Fitting a minibinder to a DUF4440 protein

A valine on one of the target's helices, with a lysine right beside it, marks the site where this 91-residue helical minibinder starts out. The target is a DUF4440 domain-containing protein from Rhodanobacteraceae. All structures and binding outcomes here are computed, not measured.

Target sequence: MCKPYLFRIGTRCVAVLSMTTLSVHAATAVARAGANETGRSEAAVIAVDQHWLAAELDGDTAWLDGMLLPEYRSVGADGVVHAKAAILAHAVKNRGNDAERRKVDTWLKAHPSGKAVVIHGDTAILTFYDPQLGAANGVRSSDIFVYAGGRWHALYS

Starting binder: MSEEEEEEEEEKIIIKILKDAKEEALKSGDPKLFLSIITDIFEDYPDNPEIYRAILEALLEMMKKFPPEEAKEIKEAYEEVMRKREERKKE

The predicted pose of the binder on its target:
Amino acid sequence: MCKPYLFRIGTRCVAVLSMTTLSVHAATAVARAGANETGRSEAAVIAVDQHWLAAELDGDTAWLDGMLLPEYRSVGADGVVHAKAAILAHAVKNRGNDAERRKVDTWLKAHPSGKAVVIHGDTAILTFYDPQLGAANGVRSSDIFVYAGGRWHALYS
Amino acid sequence: MSEEEEEEEEEKIIIKILKDAKEEALKSGDPKLFLSIITDIFEDYPDNPEIYRAILEALLEMMKKFPPEEAKEIKEAYEEVMRKREERKKE
Repeated sequence: MCKPYLFRIGTRCVAVLSMTTLSVHAATAVARAGANETGRSEAAVIAVDQHWLAAELDGDTAWLDGMLLPEYRSVGADGVVHAKAAILAHAVKNRGNDAERRKVDTWLKAHPSGKAVVIHGDTAILTFYDPQLGAANGVRSSDIFVYAGGRWHALYS
Repeated sequence: MSEEEEEEEEEKIIIKILKDAKEEALKSGDPKLFLSIITDIFEDYPDNPEIYRAILEALLEMMKKFPPEEAKEIKEAYEEVMRKREERKKE
């Protein structure tokens, strides 16, 4: 279920769900300079997802372009499908937008999320859930990654 | 970096996004994945002739390559972008 994180200009479930918990809390710990993102591990999947949120907020379209598969799709709470291009265009608008960063930070603090990762071969599913309801009953959203070319790539949200 | 250099870099990024989105729409056979972003981009850069040109060039190519049913929707988007541009020139 997508979050009620809404922009006046546009709303995308992916930005809210993939970003919600980790980017705010992990800016120092994930260390954009030091995170291990290339391992075939749950930690690497989480690190990629953290980087994803940071890249959207920073407008780092080069990193996003390499991470998102060309065929990437997400489905928002309203049932609208967004392609990779929508993610990239939205990220450009975030460059230098301190107000947007603060809104995201505030929302994330108010809506803590649990995370669960399942890896099966070259596929990883990162699931976000309401900690009050638990992983089985509180699922909010998922990101599906594919391991290729020595890194995890987002395929579907 | 100067403000002008930042604007030129952002312009290049947006144009690349538009070109890649056009290619994905052509590959997938789904023009709505391109059409869904052009309104927002035009509203964000209404007075940028290079971005305007990139949008129209993509729509023209898509009109040629998509079947008639999809091409109609693409043509409507093309006409709308041209109309919005003309309204902006009068302001």

In the starting model, the binder's first helix lies against target T61, D65, R73, A85, L88 and V92, while its second meets R73, A83, A86 and K93. Each trial mutates the best design so far, called the template. Mutations always refer to the binder.

Does K16→H/E24→N retain, exceed or fall short of the template's binding? Result: it is predicted to fall far short. These first-helix residues form salt bridges, K16 with target D65 and E24 with target R73. Their largely neutral replacements probably give up that attraction, and the variant has no reliable placement.

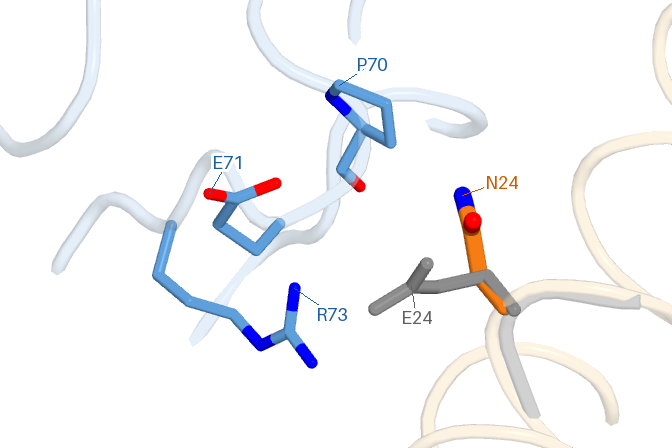
E24→N overlaid on the template's pose near target P70, E71 and R73, with the old side chain gray, the new one orange and target residues blue. The close-ups each come from a single predicted structure, whose polar contacts are dashed; only those that persist from model to model count as bonds in the text.

Does E10→R/I13→A/E24→I give better affinity? Result: no, predicted affinity is much poorer. In the first helix, E10 lay against target V92, I13 against T61, and E24 paired with R73. The binder now sits differently, with A13 on target L155 and I24 on V118, H120 and I125. R10 ends up beside target R73, a likely source of repulsion.

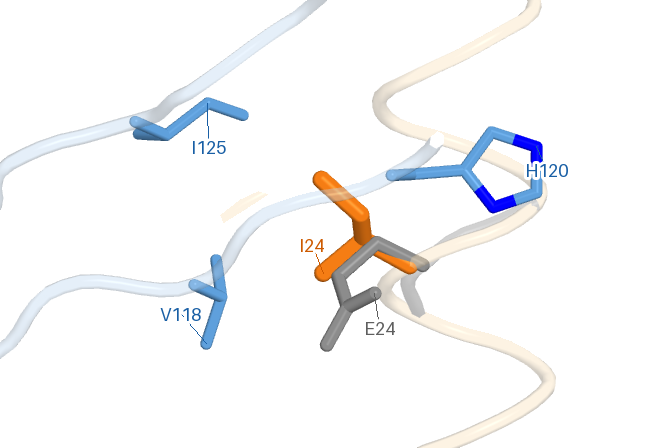
E24→I by target V118, H120 and I125, with the old binder overlaid on the new pose.

Is binding lost with K16→E/A21→S? Result: yes, predicted binding declines sharply. The first mutation reverses the charge facing target D65, and the second adds a hydroxyl where the first helix grazes target A85. Either could explain why no dependable pose emerges.

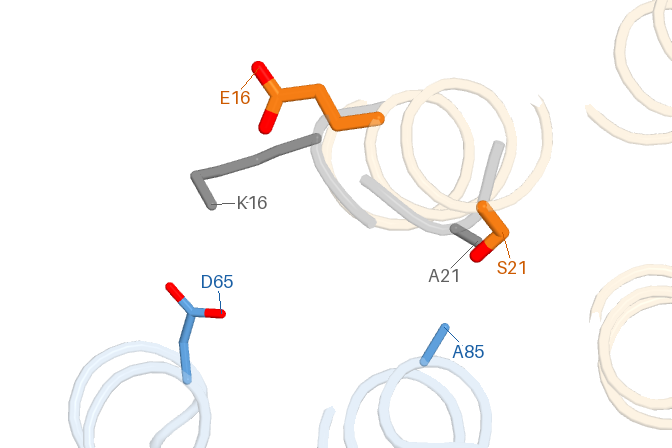
K16→E/A21→S with target D65 and A85.

How does I17→L/L33→I affect recognition of the target? Result: modelled recognition suffers badly. Binder I17 rests on target A85 and L88, and L33, in the second helix, on R73 and A83. The swaps only move a branch in each side chain, yet the pose becomes uncertain, suggesting that shape matters as well as hydrophobicity.

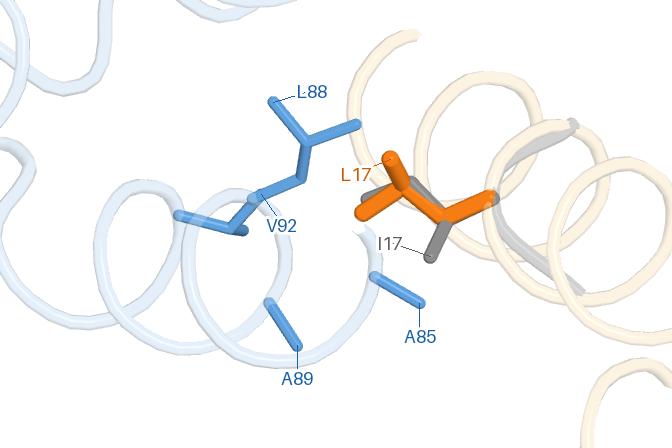
I17→L overlaid on the template's pose by target A85, L88, A89 and V92.

Does K16→S/Y45→T outperform the template? Result: no, it is predicted to underperform by a wide margin. Serine cannot keep the salt bridge to target D65, and threonine shortens a loop residue that brushes target V92. The complex is too uncertain to separate their effects.

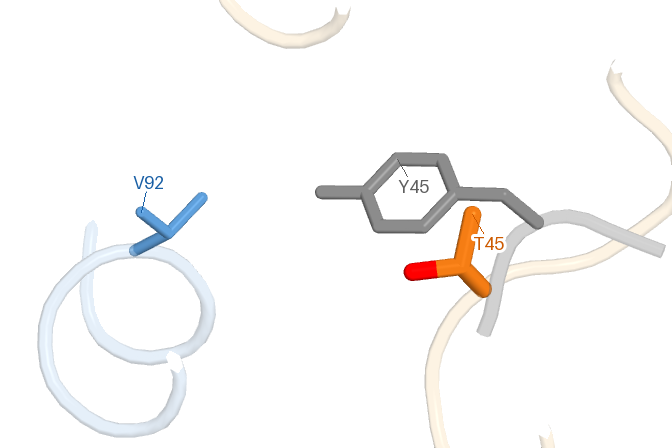
Y45→T overlaid on the template's pose by target V92.

Gain, loss or no change from I14→P/L33→A/D44→F? Result: a large predicted loss. Proline probably disturbs the first helix where it meets target V92. In the second helix, alanine offers less surface to target R73 and A83, and phenylalanine cannot pair with K93 as aspartate does. No convincing complex forms.

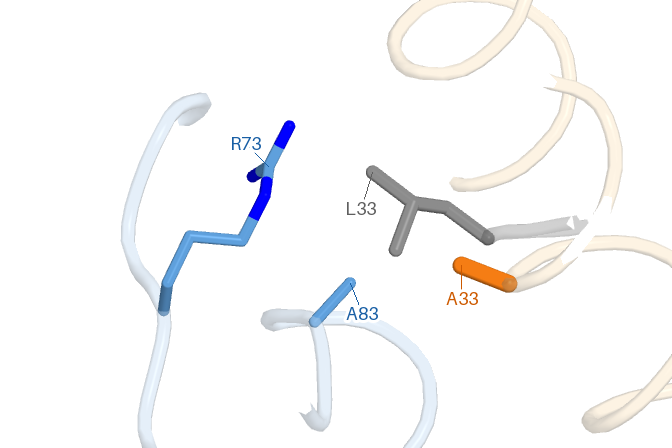
L33→A overlaid on the template's pose by target R73 and A83.

How does the binding of L33→Y/Y45→H compare with the template's? Result: it falls far short in the prediction. Tyrosine may be too bulky for the leucine's place against target R73 and A83, while histidine alters the light touch on V92. With no trustworthy pose, crowding remains a guess.

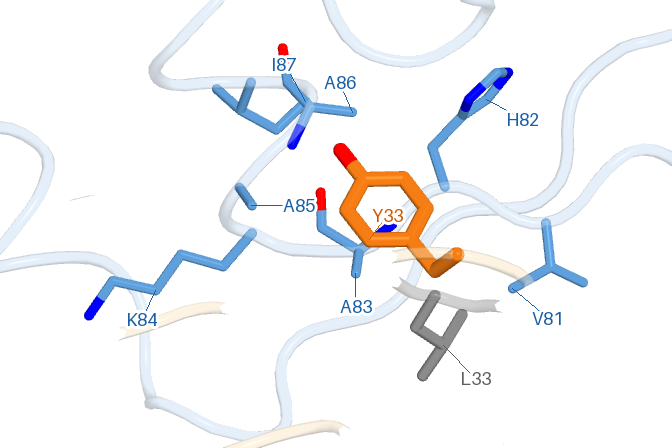
L33→Y overlaid on the template's pose beside target residues V81 through I87.

Does I13→E/D40→A/A77→F improve affinity? Result: yes, predicted affinity is better. Where I13 simply lay against target T61, E13 hydrogen-bonds to it, touches V92 and forms a salt bridge with R95. A40, in the second helix, now skims target A86, while position 77, in the fourth, makes no lasting target contact before or after.

The pose shifts, bringing binder I14 to target A89, I37 to A83 and D44 to H90. The K16 and E24 salt bridges go, as does the closeness of binder D20 to the like-charged target D65. E13 looks a plausible contributor, though it is not tested alone. This variant becomes the template.

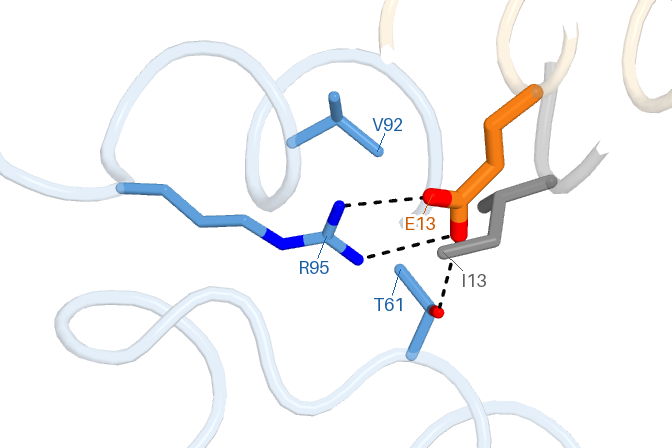
I13→E with target T61, V92 and R95.

Is binding lost with E13→I/I14→V? Result: yes, modelled binding drops steeply. Isoleucine cannot make the polar links to target T61 and R95, and valine trims the side chain resting on A89 and V92. The binder loses its defined placement, consistent with a role for either residue.

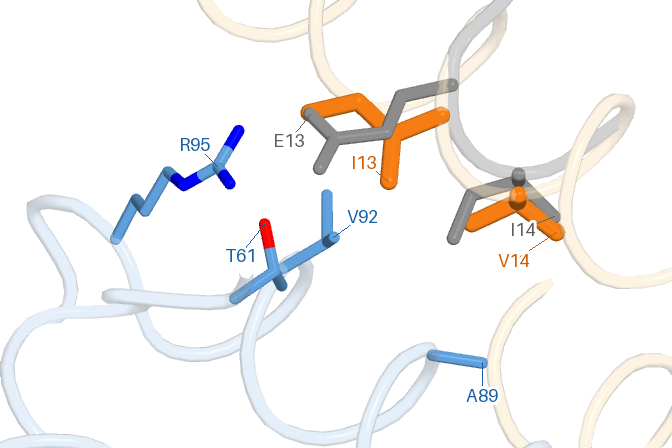
E13→I/I14→V overlaid on the template's pose by target T61, A89, V92 and R95.

What does E10→L/S36→E do to recognition? Result: predicted recognition suffers greatly. Leucine removes a charge beside target V92, and glutamate adds one where the second helix grazes V81. No reliable pose results, and the old contacts do not say why.

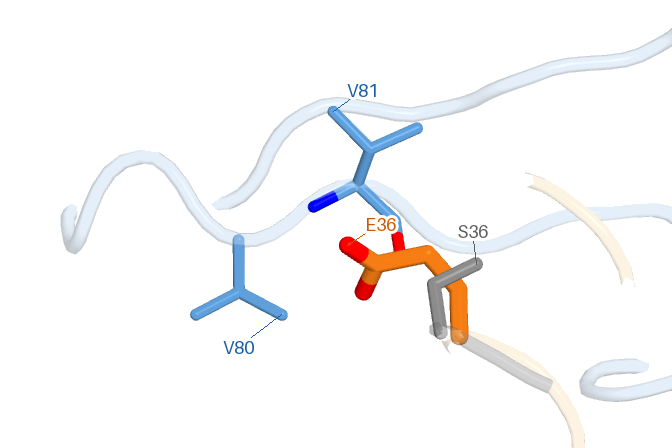
S36→E overlaid on the template's pose by target V80 and V81.

Is E10→W/Y45→V a better binder than the template? Result: no, it is expected to be far worse. In this template, binder Y45 hydrogen-bonds to the backbone of target A89 and K93 and leans on K93. Valine has no hydroxyl to offer, and tryptophan adds bulk beside target V92. Either may unsettle the pose, which is now uncertain.

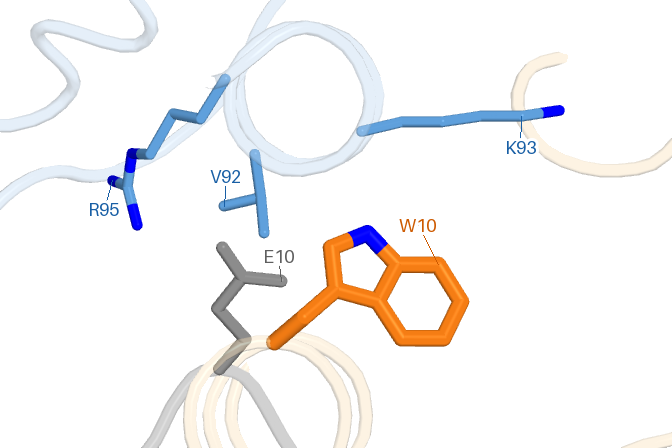
E10→W with target V92, K93 and R95.

Gain, loss or no change from E10→Y/I41→F/Y45→M? Result: a large computed loss. Rings replace the side chains against target V92 and, in the second helix, A89, while methionine gives up the tyrosine's hydrogen bonds. Crowding and lost polar contacts may both contribute to the unresolved pose.

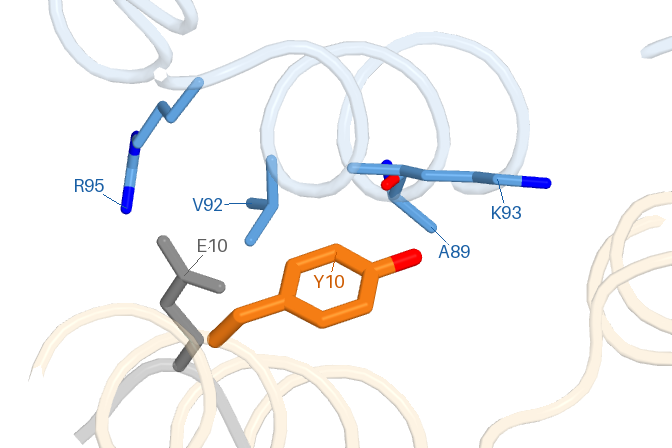
E10→Y overlaid on the template's pose by target A89, V92, K93 and R95.

Does I14→R/D44→N match, beat or trail the template? Result: its predicted binding trails far behind. Arginine brings charge onto the nonpolar target A89 and V92. Asparagine could still hydrogen-bond to target H90, as D44 does, but cannot keep the salt bridge to K93. The model finds no firm placement.

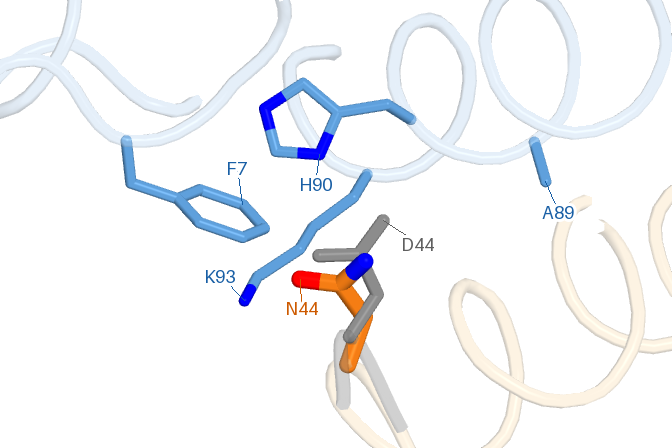
D44→N overlaid on the template's pose by target A89, H90 and K93.

Does S36→E/I37→V give better affinity? Result: yes, computed affinity improves. In the second helix, S36 only brushed target V81, whereas E36 reaches lightly along V80, V81 and H82. The smaller V37 keeps target A85 but releases A83, and binder D44 loses its salt bridge to K93. These contacts do not clearly explain the gain, but S36→E, which fared badly alongside E10→L, evidently works in this pairing. Both mutations join the template.

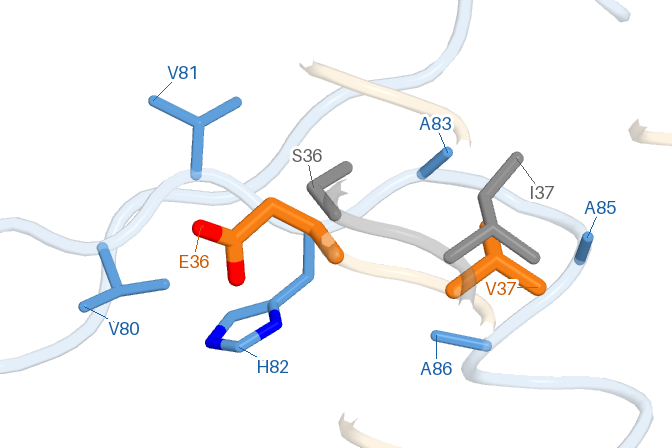
I37→V/S36→E with target V80, V81, H82, A83, A85 and A86.

Is binding lost with D20→M/M62→L? Result: no, predicted binding increases. D20, in the first helix, had no stable partner, but M20 lies against target K84, A85 and L88. A flexible nonpolar chain plausibly suits this patch, including the lysine's hydrocarbon stem. Position 62, in the third helix, stays off the interface, though an indirect effect is possible.

The pose shifts again. Binder E10 gains a salt bridge to target R95, E13 settles against T61 and E24 reaches A83, while I14 leaves A89, L33 leaves R73 and D44 loses its hydrogen bond to H90. Both mutations are carried forward.

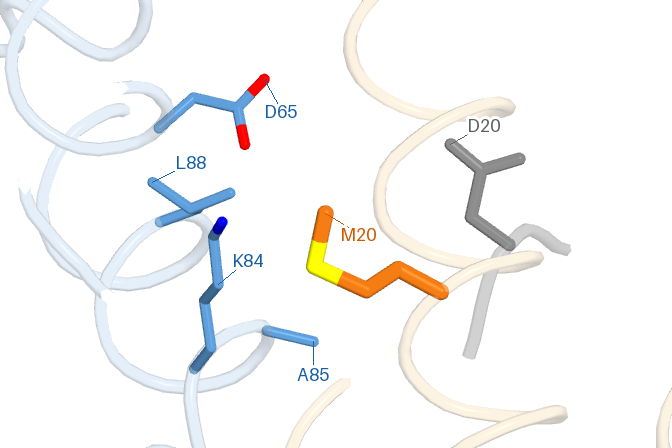
D20→M with target D65, K84, A85 and L88.

How is recognition affected by A21→I/L33→F? Result: it suffers heavily in the model. Both side chains grow, one at the edge of target A85 and the other where leucine fits against V81, H82 and A83. There may be too little room, as no credible pose remains.

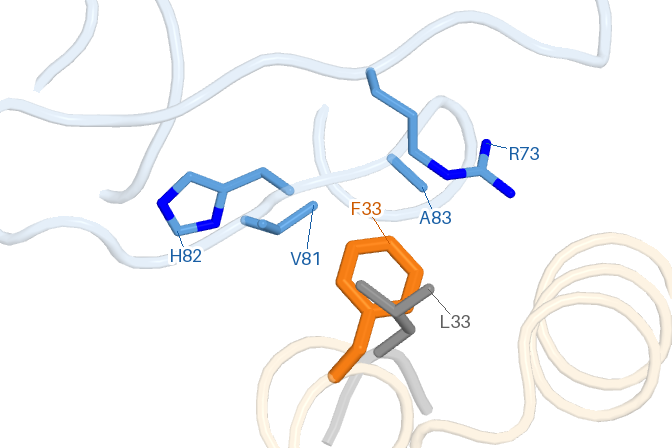
L33→F overlaid on the template's pose by target R73, V81, H82 and A83.

Does I14→T/E36→D/V37→I outperform the template? Result: no, it is predicted to do far worse. Threonine puts a hydroxyl against target V92. In this template E36 hydrogen-bonds to target H82 and touches A86, which the shorter aspartate may not manage, and isoleucine adds bulk against A85 and A86. The pose is too doubtful to single out a cause.

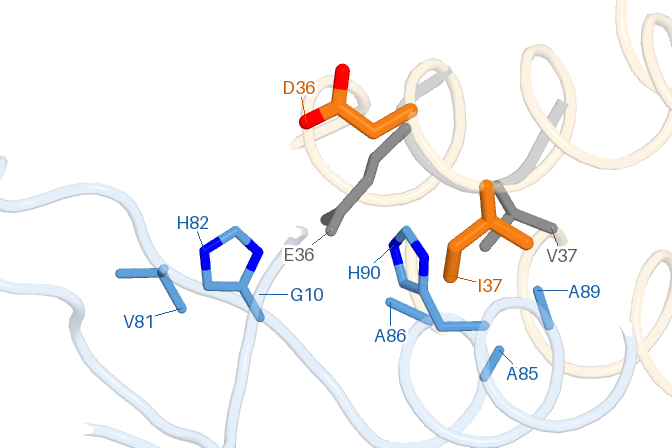
E36→D/V37→I overlaid on the template's pose by target V81, H82, A85 and A86.

Gain, loss or no change from E10→L/T39→E/I41→L? Result: essentially no predicted change. L10 gives up the salt bridge to target R95 and only skims it and V92. L41 keeps target A89 and adds V92, perhaps compensating, while position 39, in the second helix, has no lasting contact either way. E10 is therefore replaceable in this setting, and the template stays.

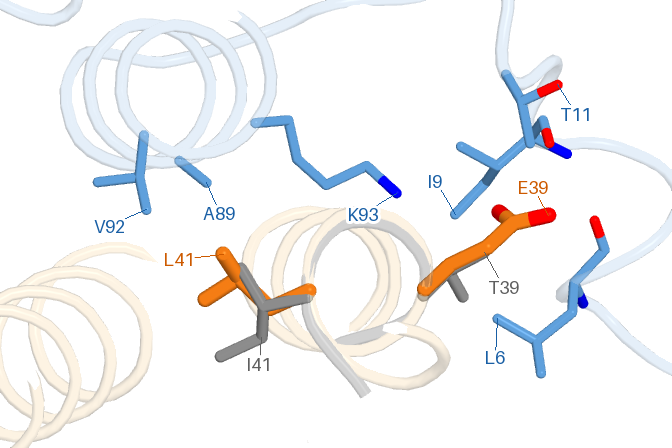
I41→L/T39→E near target A89, V92 and K93, with the old binder overlaid on the new pose.

The best design carries I13→E/D20→M/S36→E/I37→V/D40→A/M62→L/A77→F. It is predicted to bind far better than the starting design, with a confidently modelled interface.

Final binder: MSEEEEEEEEEKEIIKILKMAKEEALKSGDPKLFLEVITAIFEDYPDNPEIYRAILEALLELMKKFPPEEAKEIKEFYEEVMRKREERKKE

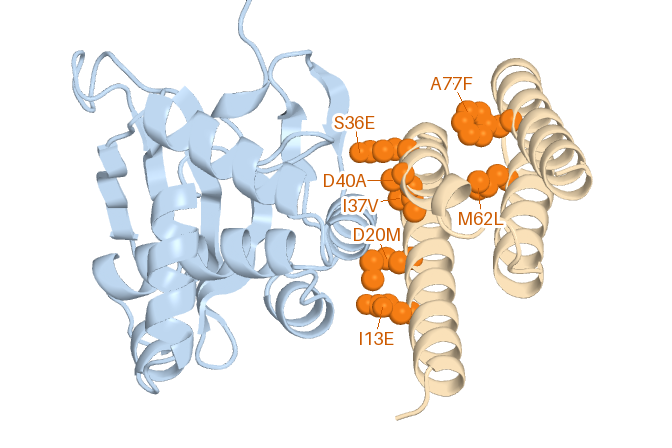
The final complex, with the target pale blue, the binder pale orange and side chains that differ from the start as orange spheres.

The predictions favor covering the target's A85, A86, L88, A89 and V92 with medium-sized nonpolar side chains: binder I14, I17, M20, V37 and I41, with leucine also tolerated at 41 in one combination. Beside them, L33 covers target V81 through A83, and the small A40 makes a backbone hydrogen bond to K93.

Around that patch, they favor matched polar partners. Binder E13 meets target T61 and R95, the less essential E10 also pairs with R95, E36 hydrogen-bonds to H82, and E24 to the backbone of K84 and A85. The salt bridges from binder K16 to target D65 and from D44 to K93 are both present in the final model, although each lapses along the way.

The predictions argue against replacing I14, K16, L33 or Y45, and against aromatic rings at 10, 33, 41 or 44. Every such variant carries other mutations too, so these cautions rest on combinations rather than on isolated effects.